The target was a serine/threonine protein kinase from an unclassified Streptomyces, possibly a single domain of it: MRLRRPASTAAAAVAIAAATALAASPAHAAEQWITFSYESPSGGWGYSTVTTGTSLKQLTCDQGTPDGLRTVSHLTMPNGNVHTLHASQGSGKCIDGSYSPMRGTYTLRVCLRNGAYGTDRHCDQNTFQY

The starting antibody Fv, with heavy (HC) and light (LC) chains each numbered sequentially: VH: QVQLQESGPGLVAPSQSLSITCTVSGFSLTRYVVNWVRQPPGKGLEWLGMITGQGSTYYNSALKSRLSISKDNSKSQVFLKMNSLHTDDTARYYCARGGFMGLGYWGQGTTLTVSS VL: DIVLTQSPASLSASVGETVTITCRASGNINRNLAWYQQKQGKSPQLLVYYASKLADGVPSRFSGSGSGTQYSLKINSLQPDDFGSYYCQHRFRLPITFGGGTKLEIK

Here is the predicted structure of the unmutated complex.
Amino acid sequence: MRLRRPASTAAAAVAIAAATALAASPAHAAEQWITFSYESPSGGWGYSTVTTGTSLKQLTCDQGTPDGLRTVSHLTMPNGNVHTLHASQGSGKCIDGSYSPMRGTYTLRVCLRNGAYGTDRHCDQNTFQY
Amino acid sequence: QVQLQESGPGLVAPSQSLSITCTVSGFSLTRYVVNWVRQPPGKGLEWLGMITGQGSTYYNSALKSRLSISKDNSKSQVFLKMNSLHTDDTARYYCARGGFMGLGYWGQGTTLTVSS
Amino acid sequence: DIVLTQSPASLSASVGETVTITCRASGNINRNLAWYQQKQGKSPQLLVYYASKLADGVPSRFSGSGSGTQYSLKINSLQPDDFGSYYCQHRFRLPITFGGGTKLEIK
């Protein structure tokens, strides 16, 4: 049965869209979530994404006006483990990590920080189910 | 002053490919995300994809197999390419700068007509 | 993918009236919702971000609210310049999607 149907735009995102996972889609297409920091007074900000697949990928990127702050993301896994990434190479630069995927509740928190040991500031977070 | 301007071919035949250029000024492409959005005549807005400061790309799932976004940071240009055009791809195509607040800066858009 | 359903699809109102446009998400988007205004023949312009924060230069007669899956844009004391189309958009997960739009026309 090939229900390429519905092609209805309501389903359009489902048909091809579910396929951000290309030709070799697993049983379920890759899913992605994003969290942004708030902007600093100097105009710096950052974001992080989580992408599912054969591995779980956490990407963290520093953005905006260069202000000397780094972007720091904290990914809390369903089992409670926390993965922290520092995008410290300047505005427009990213860092990533990869982990074993697991089902459950995730929290992705993104902050700005002055130096590796500074206080997290301008944070925001999102909680999502996988 | 932040500005974005789209330029493209205007009219293209079905099954051909589209290339639209977004030329930006007033900000660096290494520090901001640029989004592509289209609007068919009389219809709503459809997000096509984005390219980040680092060059990572993300696409509308329904169109991903036909889309490619790239950029040249030194020329301040972002490129949208779409293959295998259909008449349904007739629309006004916009580029927009993404930031913390969302899509705060938009180009004027360029119209693509896909017709024999 | 998150589907955003706007209602009403079209709305007629008079100058001075107050109107409310709604946007319902197919899943929780944690207030990661923006509203855009598009005047006829023009590019969209950002009005509201993070559900309730006004973009720079947006008059205070515009207000956004909501959480979870239910969001609203309210326009108090409609002005002639407010007529046009309004779109919600989320940035909670990829792909980013827009609502279908609400056309606001002068009665």

All structures and outcomes described here were computed rather than measured.

The first trial combined HC R31L and G98A. HC Arg31 lay against target Gly64, Pro66 and Ser91, sharing a backbone hydrogen bond with that glycine, while HC Gly98 grazed target Trp45. With these swaps, the antibody was predicted to bind more loosely, so the starting sequence remained the working design. The variant could not be placed reliably, leaving the cause unclear.

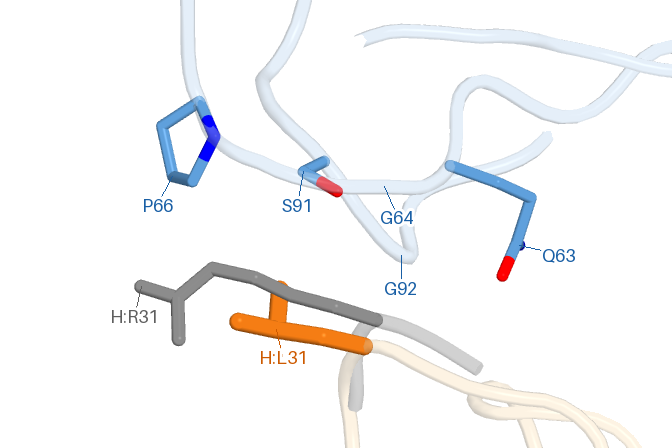
HC R31L beside target Gly64, Pro66 and Ser91, with the old side chain gray, the new one orange and target residues blue. Only one of the repeated predictions is pictured each time, with dashes for its possible hydrogen bonds; the description keeps to bonds found in a majority of the models.

The second trial paired HC G99F with LC L94S. HC Gly99 brushed target Trp45, and LC Leu94 rested on target Gln32, their backbones hydrogen-bonded. Compared with the working design, the pair was predicted to reduce affinity sharply and was dropped. No dependable pose emerged. Crowding by the phenylalanine or loss of the leucine's packing could have been responsible.

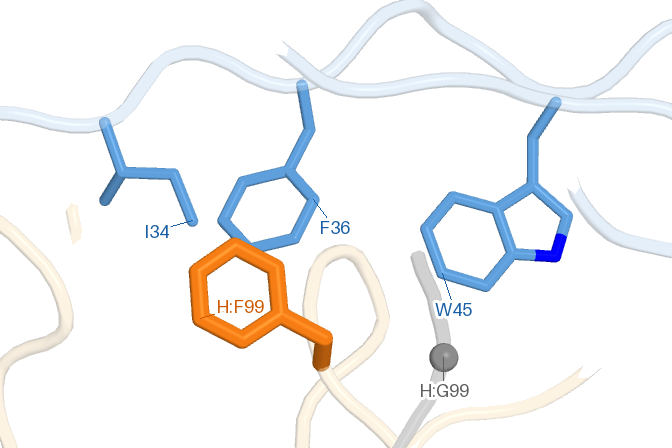
HC G99F near target Ile34, Phe36 and Trp45, with the variant laid onto the earlier pose.

The third trial introduced HC F100P and LC N32R. HC Phe100 leaned on target Tyr38, and LC Asn32 hydrogen-bonded to target Asn126. Of the two designs, the variant was the better predicted binder, and both swaps were kept. In a shifted pose, HC Pro100 met target Trp45, while LC Arg32 formed a salt bridge with target Asp124, bonded to the Gln125 backbone and lay along Asn126. LC Phe92 lost its backbone bond to target Ile34. Arginine's reach toward an acid and proline's fit against an aromatic ring may both have helped.

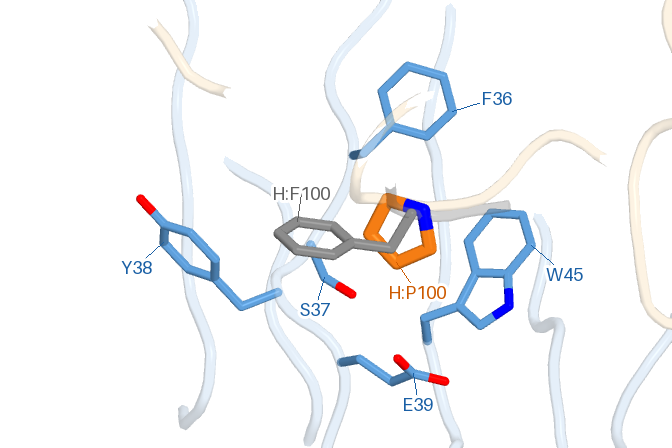
HC F100P with target Phe36, Tyr38 and Trp45.

The fourth trial made HC Y58I, replacing a ring that rested against target Gln32. Binding was expected to persist essentially unchanged, and the swap was not adopted. Isoleucine scarcely reached that glutamine, suggesting that close packing here contributed little.

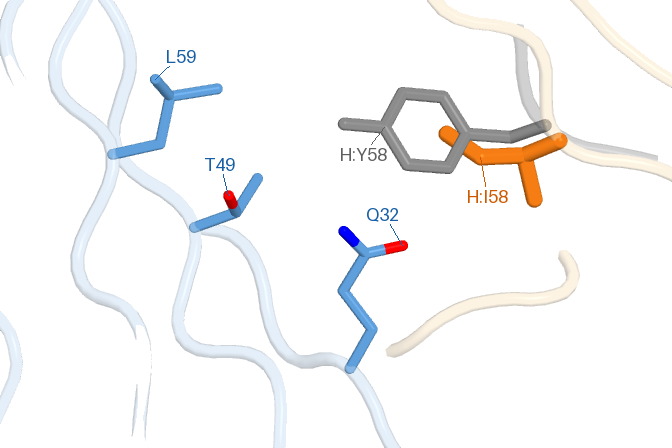
HC Y58I with target Gln32, Thr49 and Leu59.

The fifth trial combined HC R31Y and G98V. HC Arg31 still contacted target Gly64, Pro66 and Ser91, and HC Gly98 skimmed target Trp45. The result was a probable impairment, and the pair was discarded. HC Tyr31 kept the backbone bond to target Gly64, and HC Val98 reached target Phe36. However, the pose moved, and HC Thr52 and Gln54 lost contacts with target Tyr47, which may have outweighed the added packing.

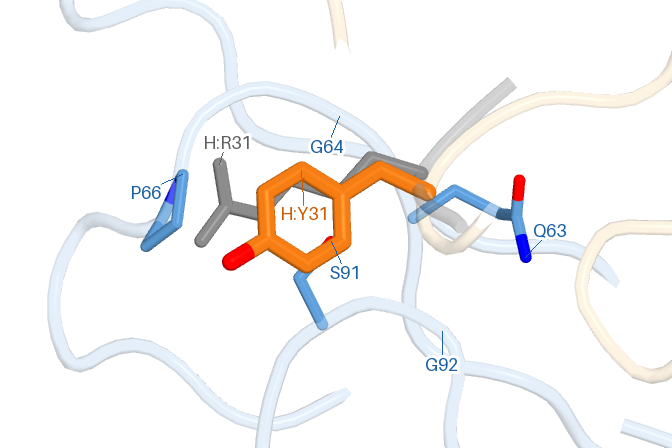
HC R31Y near target Gly64, Pro66 and Ser91, with the old binder laid onto the new pose.

The sixth trial brought in HC Y32I and V33P. HC Tyr32 sat against target Trp45 and Gly64, whereas HC Val33 only grazed target Trp45 and Gln63. Against the working design, the pair won on predicted binding and was carried forward. HC Ile32 made little contact, but HC Pro33 now nestled against target Trp45. Nearby, HC Arg31 left target Ser91 and gained a salt bridge with Asp62 and a hydrogen bond to the Gln63 backbone. Together, the swaps may have reshaped the loop to position this arginine better.

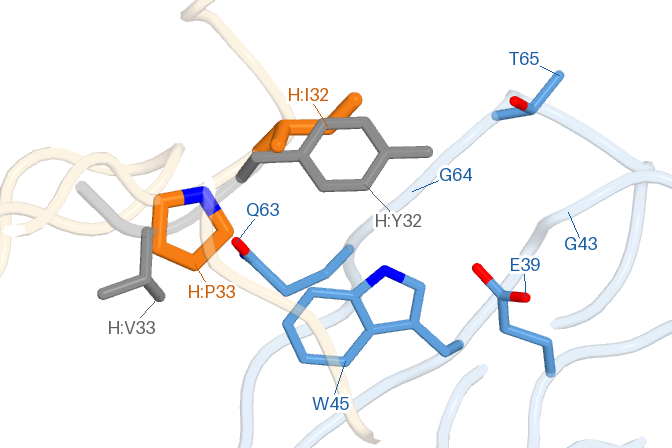
HC Y32I and V33P with target Trp45, Gln63 and Gly64.

The seventh trial tested HC T52R, at a threonine that both touched and hydrogen-bonded to target Tyr47. Once it was applied, the modelled antibody bound far more loosely, so threonine stayed. HC Arg52 retained those contacts and added a bond to target Gln32. Yet HC Arg31 lost its bonds to target Asp62 and Gln63, and HC Gly53 also lost its bond to that glutamine. The longer, charged side chain probably disturbed this polar network.

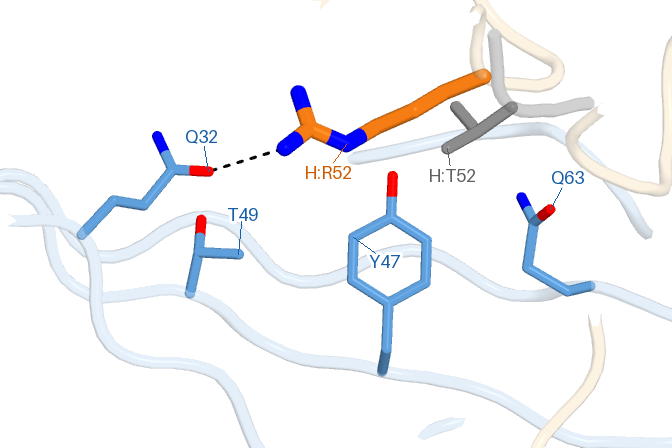
HC T52R with target Gln32, Tyr47 and Gln63.

The eighth trial joined HC R31I with LC R93S. HC Arg31 engaged target Asp62, Gln63, Gly64, Pro66 and Gln89, while LC Arg93 paired with target Glu31 and lay against Trp33. The swaps were predicted to reduce affinity greatly and were rejected. HC Ile31 touched target Gly64, Pro66 and Ser91, and LC Ser93 made only glancing contacts. Both salt bridges vanished, as did hydrogen bonds from HC Gly53 and Gln54. These losses plausibly explained the decline, although neither swap was tested alone.

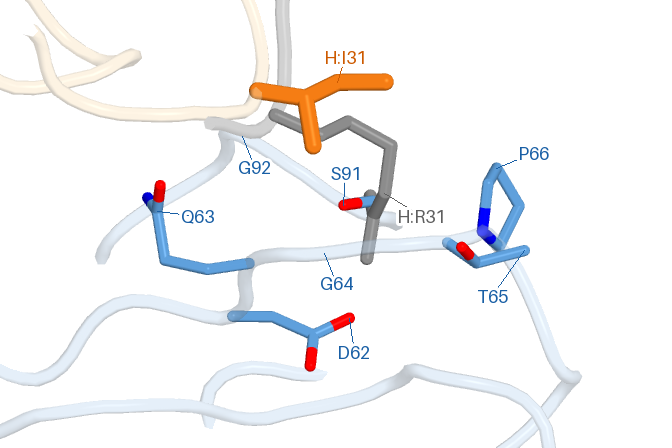
HC R31I with target Asp62, Gln63, Gly64 and Pro66.

The ninth trial made HC G53S, where the glycine backbone bonded to target Gln63. Of the two, the working design was the better predicted binder and was retained. Serine hydrogen-bonded to target Gln63 and the Gly92 backbone, but HC Arg31 gave up its bonds to target Asp62 and Gln63. Accommodating even a small side chain apparently cost more than the new bonds returned.

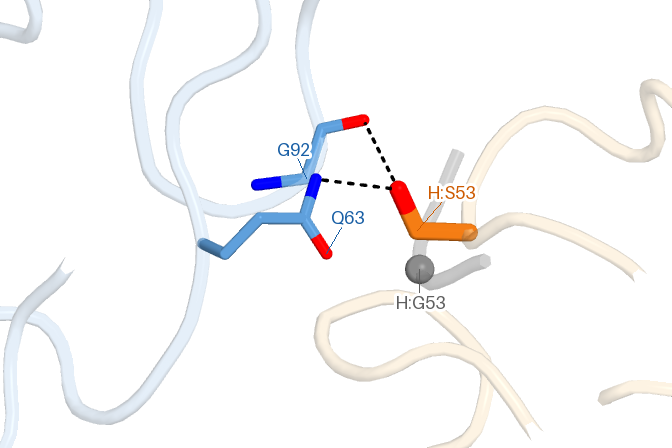
HC G53S with target Gln63 and Gly92.

The tenth trial examined LC R93K, at the arginine that contacted target Glu31 and Trp33. With this swap, binding was expected to strengthen, and it entered the working design. Lysine preserved the salt bridge and packing, while LC Leu94 gained contact with target Ile34 and HC Pro100 lost contact with target Glu39. The slimmer cation may have let its loop settle closer, though the contacts offered only a partial explanation.

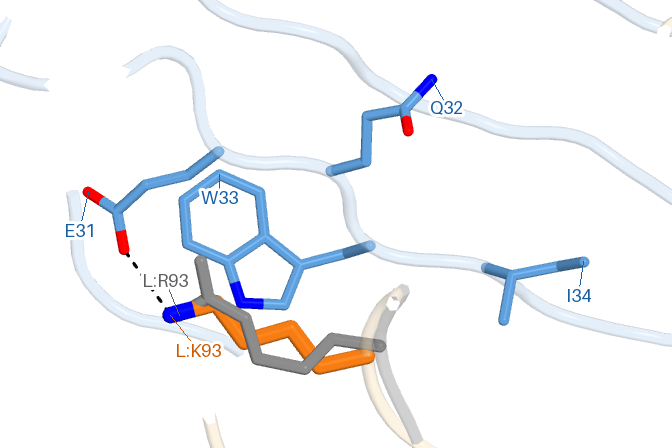
LC R93K with target Glu31, Trp33 and Ile34.

The eleventh trial coupled HC T52R with LC A55V. HC Thr52 bonded to target Tyr47, and LC Ala55 had no consistent contact. The prediction was a large impairment, and neither swap was kept. HC Arg52 hydrogen-bonded to target Gln32 instead of Tyr47, LC Val55 remained uninvolved, and HC Arg31 again lost its salt bridge. Given the seventh trial, HC T52R was the likelier cause.

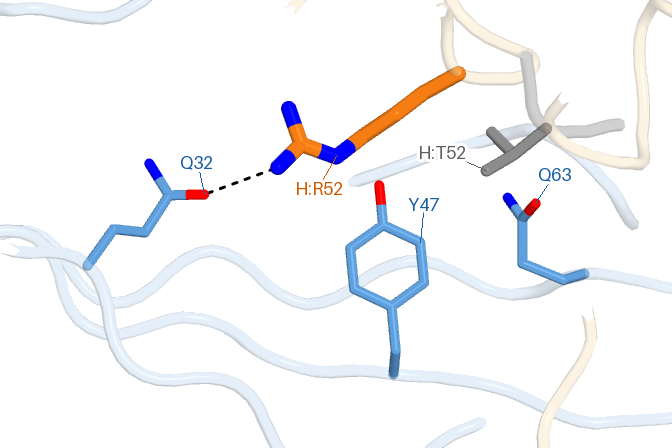
HC T52R beside target Gln32, Tyr47 and Gln63.

The twelfth trial applied HC P100A to the proline resting on target Trp45. Against the working design, it lost heavily on predicted binding, and proline stayed. Alanine still touched the tryptophan, but HC Arg31 left target Gln89. LC Phe92 also lost its packing on target Trp33 and its backbone bond to Ile34, which had re-formed since the third trial. Proline's rigidity may therefore have helped seat both chains.

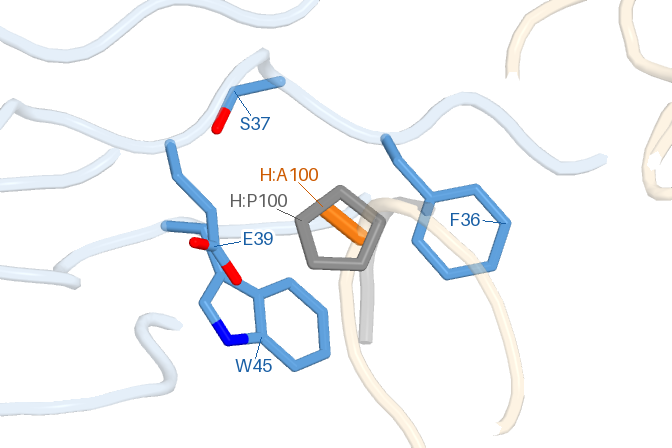
HC P100A with target Phe36, Glu39 and Trp45.

The thirteenth trial combined HC T30A and G53S. HC Thr30 had no lasting contact, and the HC Gly53 backbone bonded to target Gln63. With both swaps, the antibody was predicted to bind more loosely, and they were set aside. Serine again bonded to target Gln63 and Gly92, while HC Arg31 lost bonds to target Asp62, Gln63 and Gly64, suggesting the same unfavorable exchange as in the ninth trial.

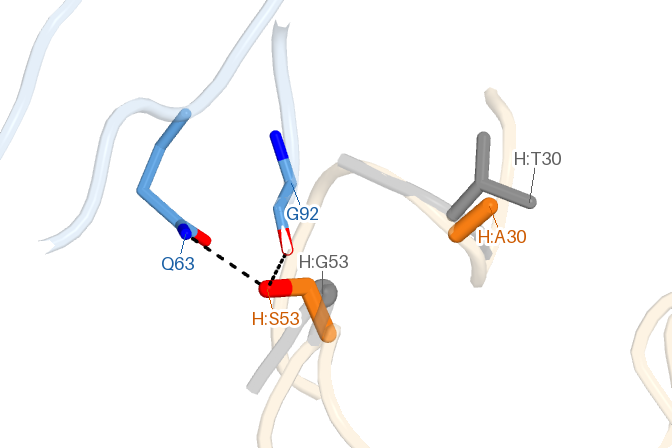
HC G53S and T30A with target Gln63 and Gly92.

The fourteenth trial tested HC T30A alone, at the threonine with no steady target partner. Compared with the working design, it was predicted to reduce affinity and was not retained. Alanine merely brushed target Ser91 and Gly92. Although LC Asn30 and Phe92 gained hydrogen bonds, HC Arg31 lost its bonds to target Asp62 and Gln63. The threonine may have supported its neighbor indirectly through loop shape.

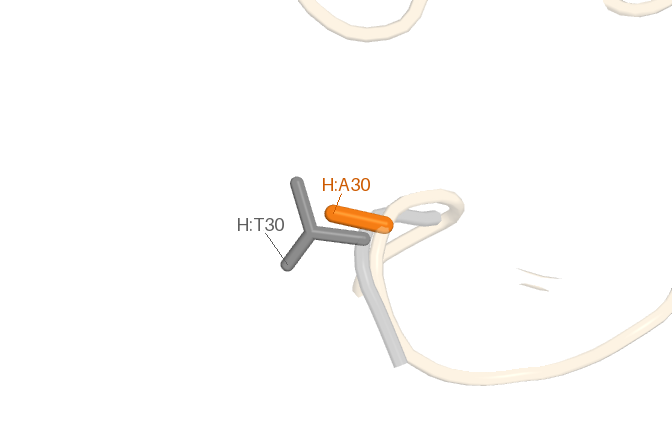
HC T30A, with no target residue close enough to be drawn.

The best design came from the tenth trial and carried HC Y32I, V33P and F100P with LC N32R and R93K. It had a confidently modelled interface and was predicted to bind far better than the starting antibody.

Its sequence was: VH: QVQLQESGPGLVAPSQSLSITCTVSGFSLTRIPVNWVRQPPGKGLEWLGMITGQGSTYYNSALKSRLSISKDNSKSQVFLKMNSLHTDDTARYYCARGGPMGLGYWGQGTTLTVSS VL: DIVLTQSPASLSASVGETVTITCRASGNINRRLAWYQQKQGKSPQLLVYYASKLADGVPSRFSGSGSGTQYSLKINSLQPDDFGSYYCQHRFKLPITFGGGTKLEIK

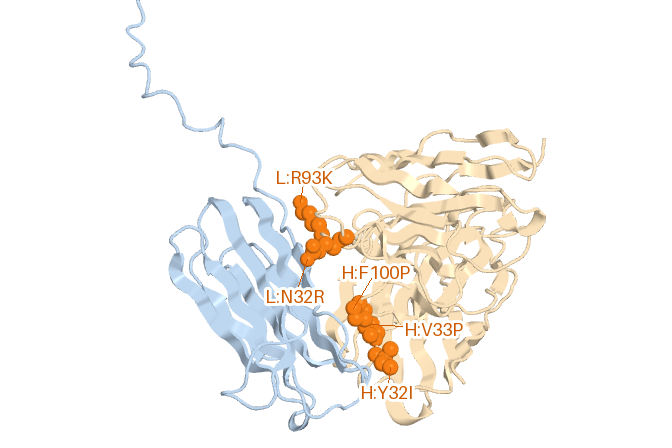
The final complex, with the target pale blue, the binder pale orange and side chains that differ from the start as orange spheres.

Overall, the predictions favored long, positively charged side chains facing the target's acids: HC Arg31 at Asp62, LC Arg32 at Asp124 and LC Lys93 at Glu31, where lysine outperformed arginine. They also favored designs with compact, rigid prolines at HC 33 and 100 against target Trp45, although only HC Pro100 was tested separately. HC Thr52 offered a small polar partner to target Tyr47, and HC Gly53 and Gln54 bonded to target Gln63. LC Tyr50 bonded to target Tyr38 and Asp124, LC Arg91 rested on target Phe36, and hydrophobic LC Phe92 and Leu94 supplied packing and backbone pairing along the target strand from Gln32 to Ile34.

The predictions disfavored arginine at HC 52, serine at HC 53, alanine at HC 30 or 100, and every combination that replaced HC Arg31. Once that arginine's salt bridge to target Asp62 had formed, every variant that lost it was predicted to bind less well, whatever contacts it added.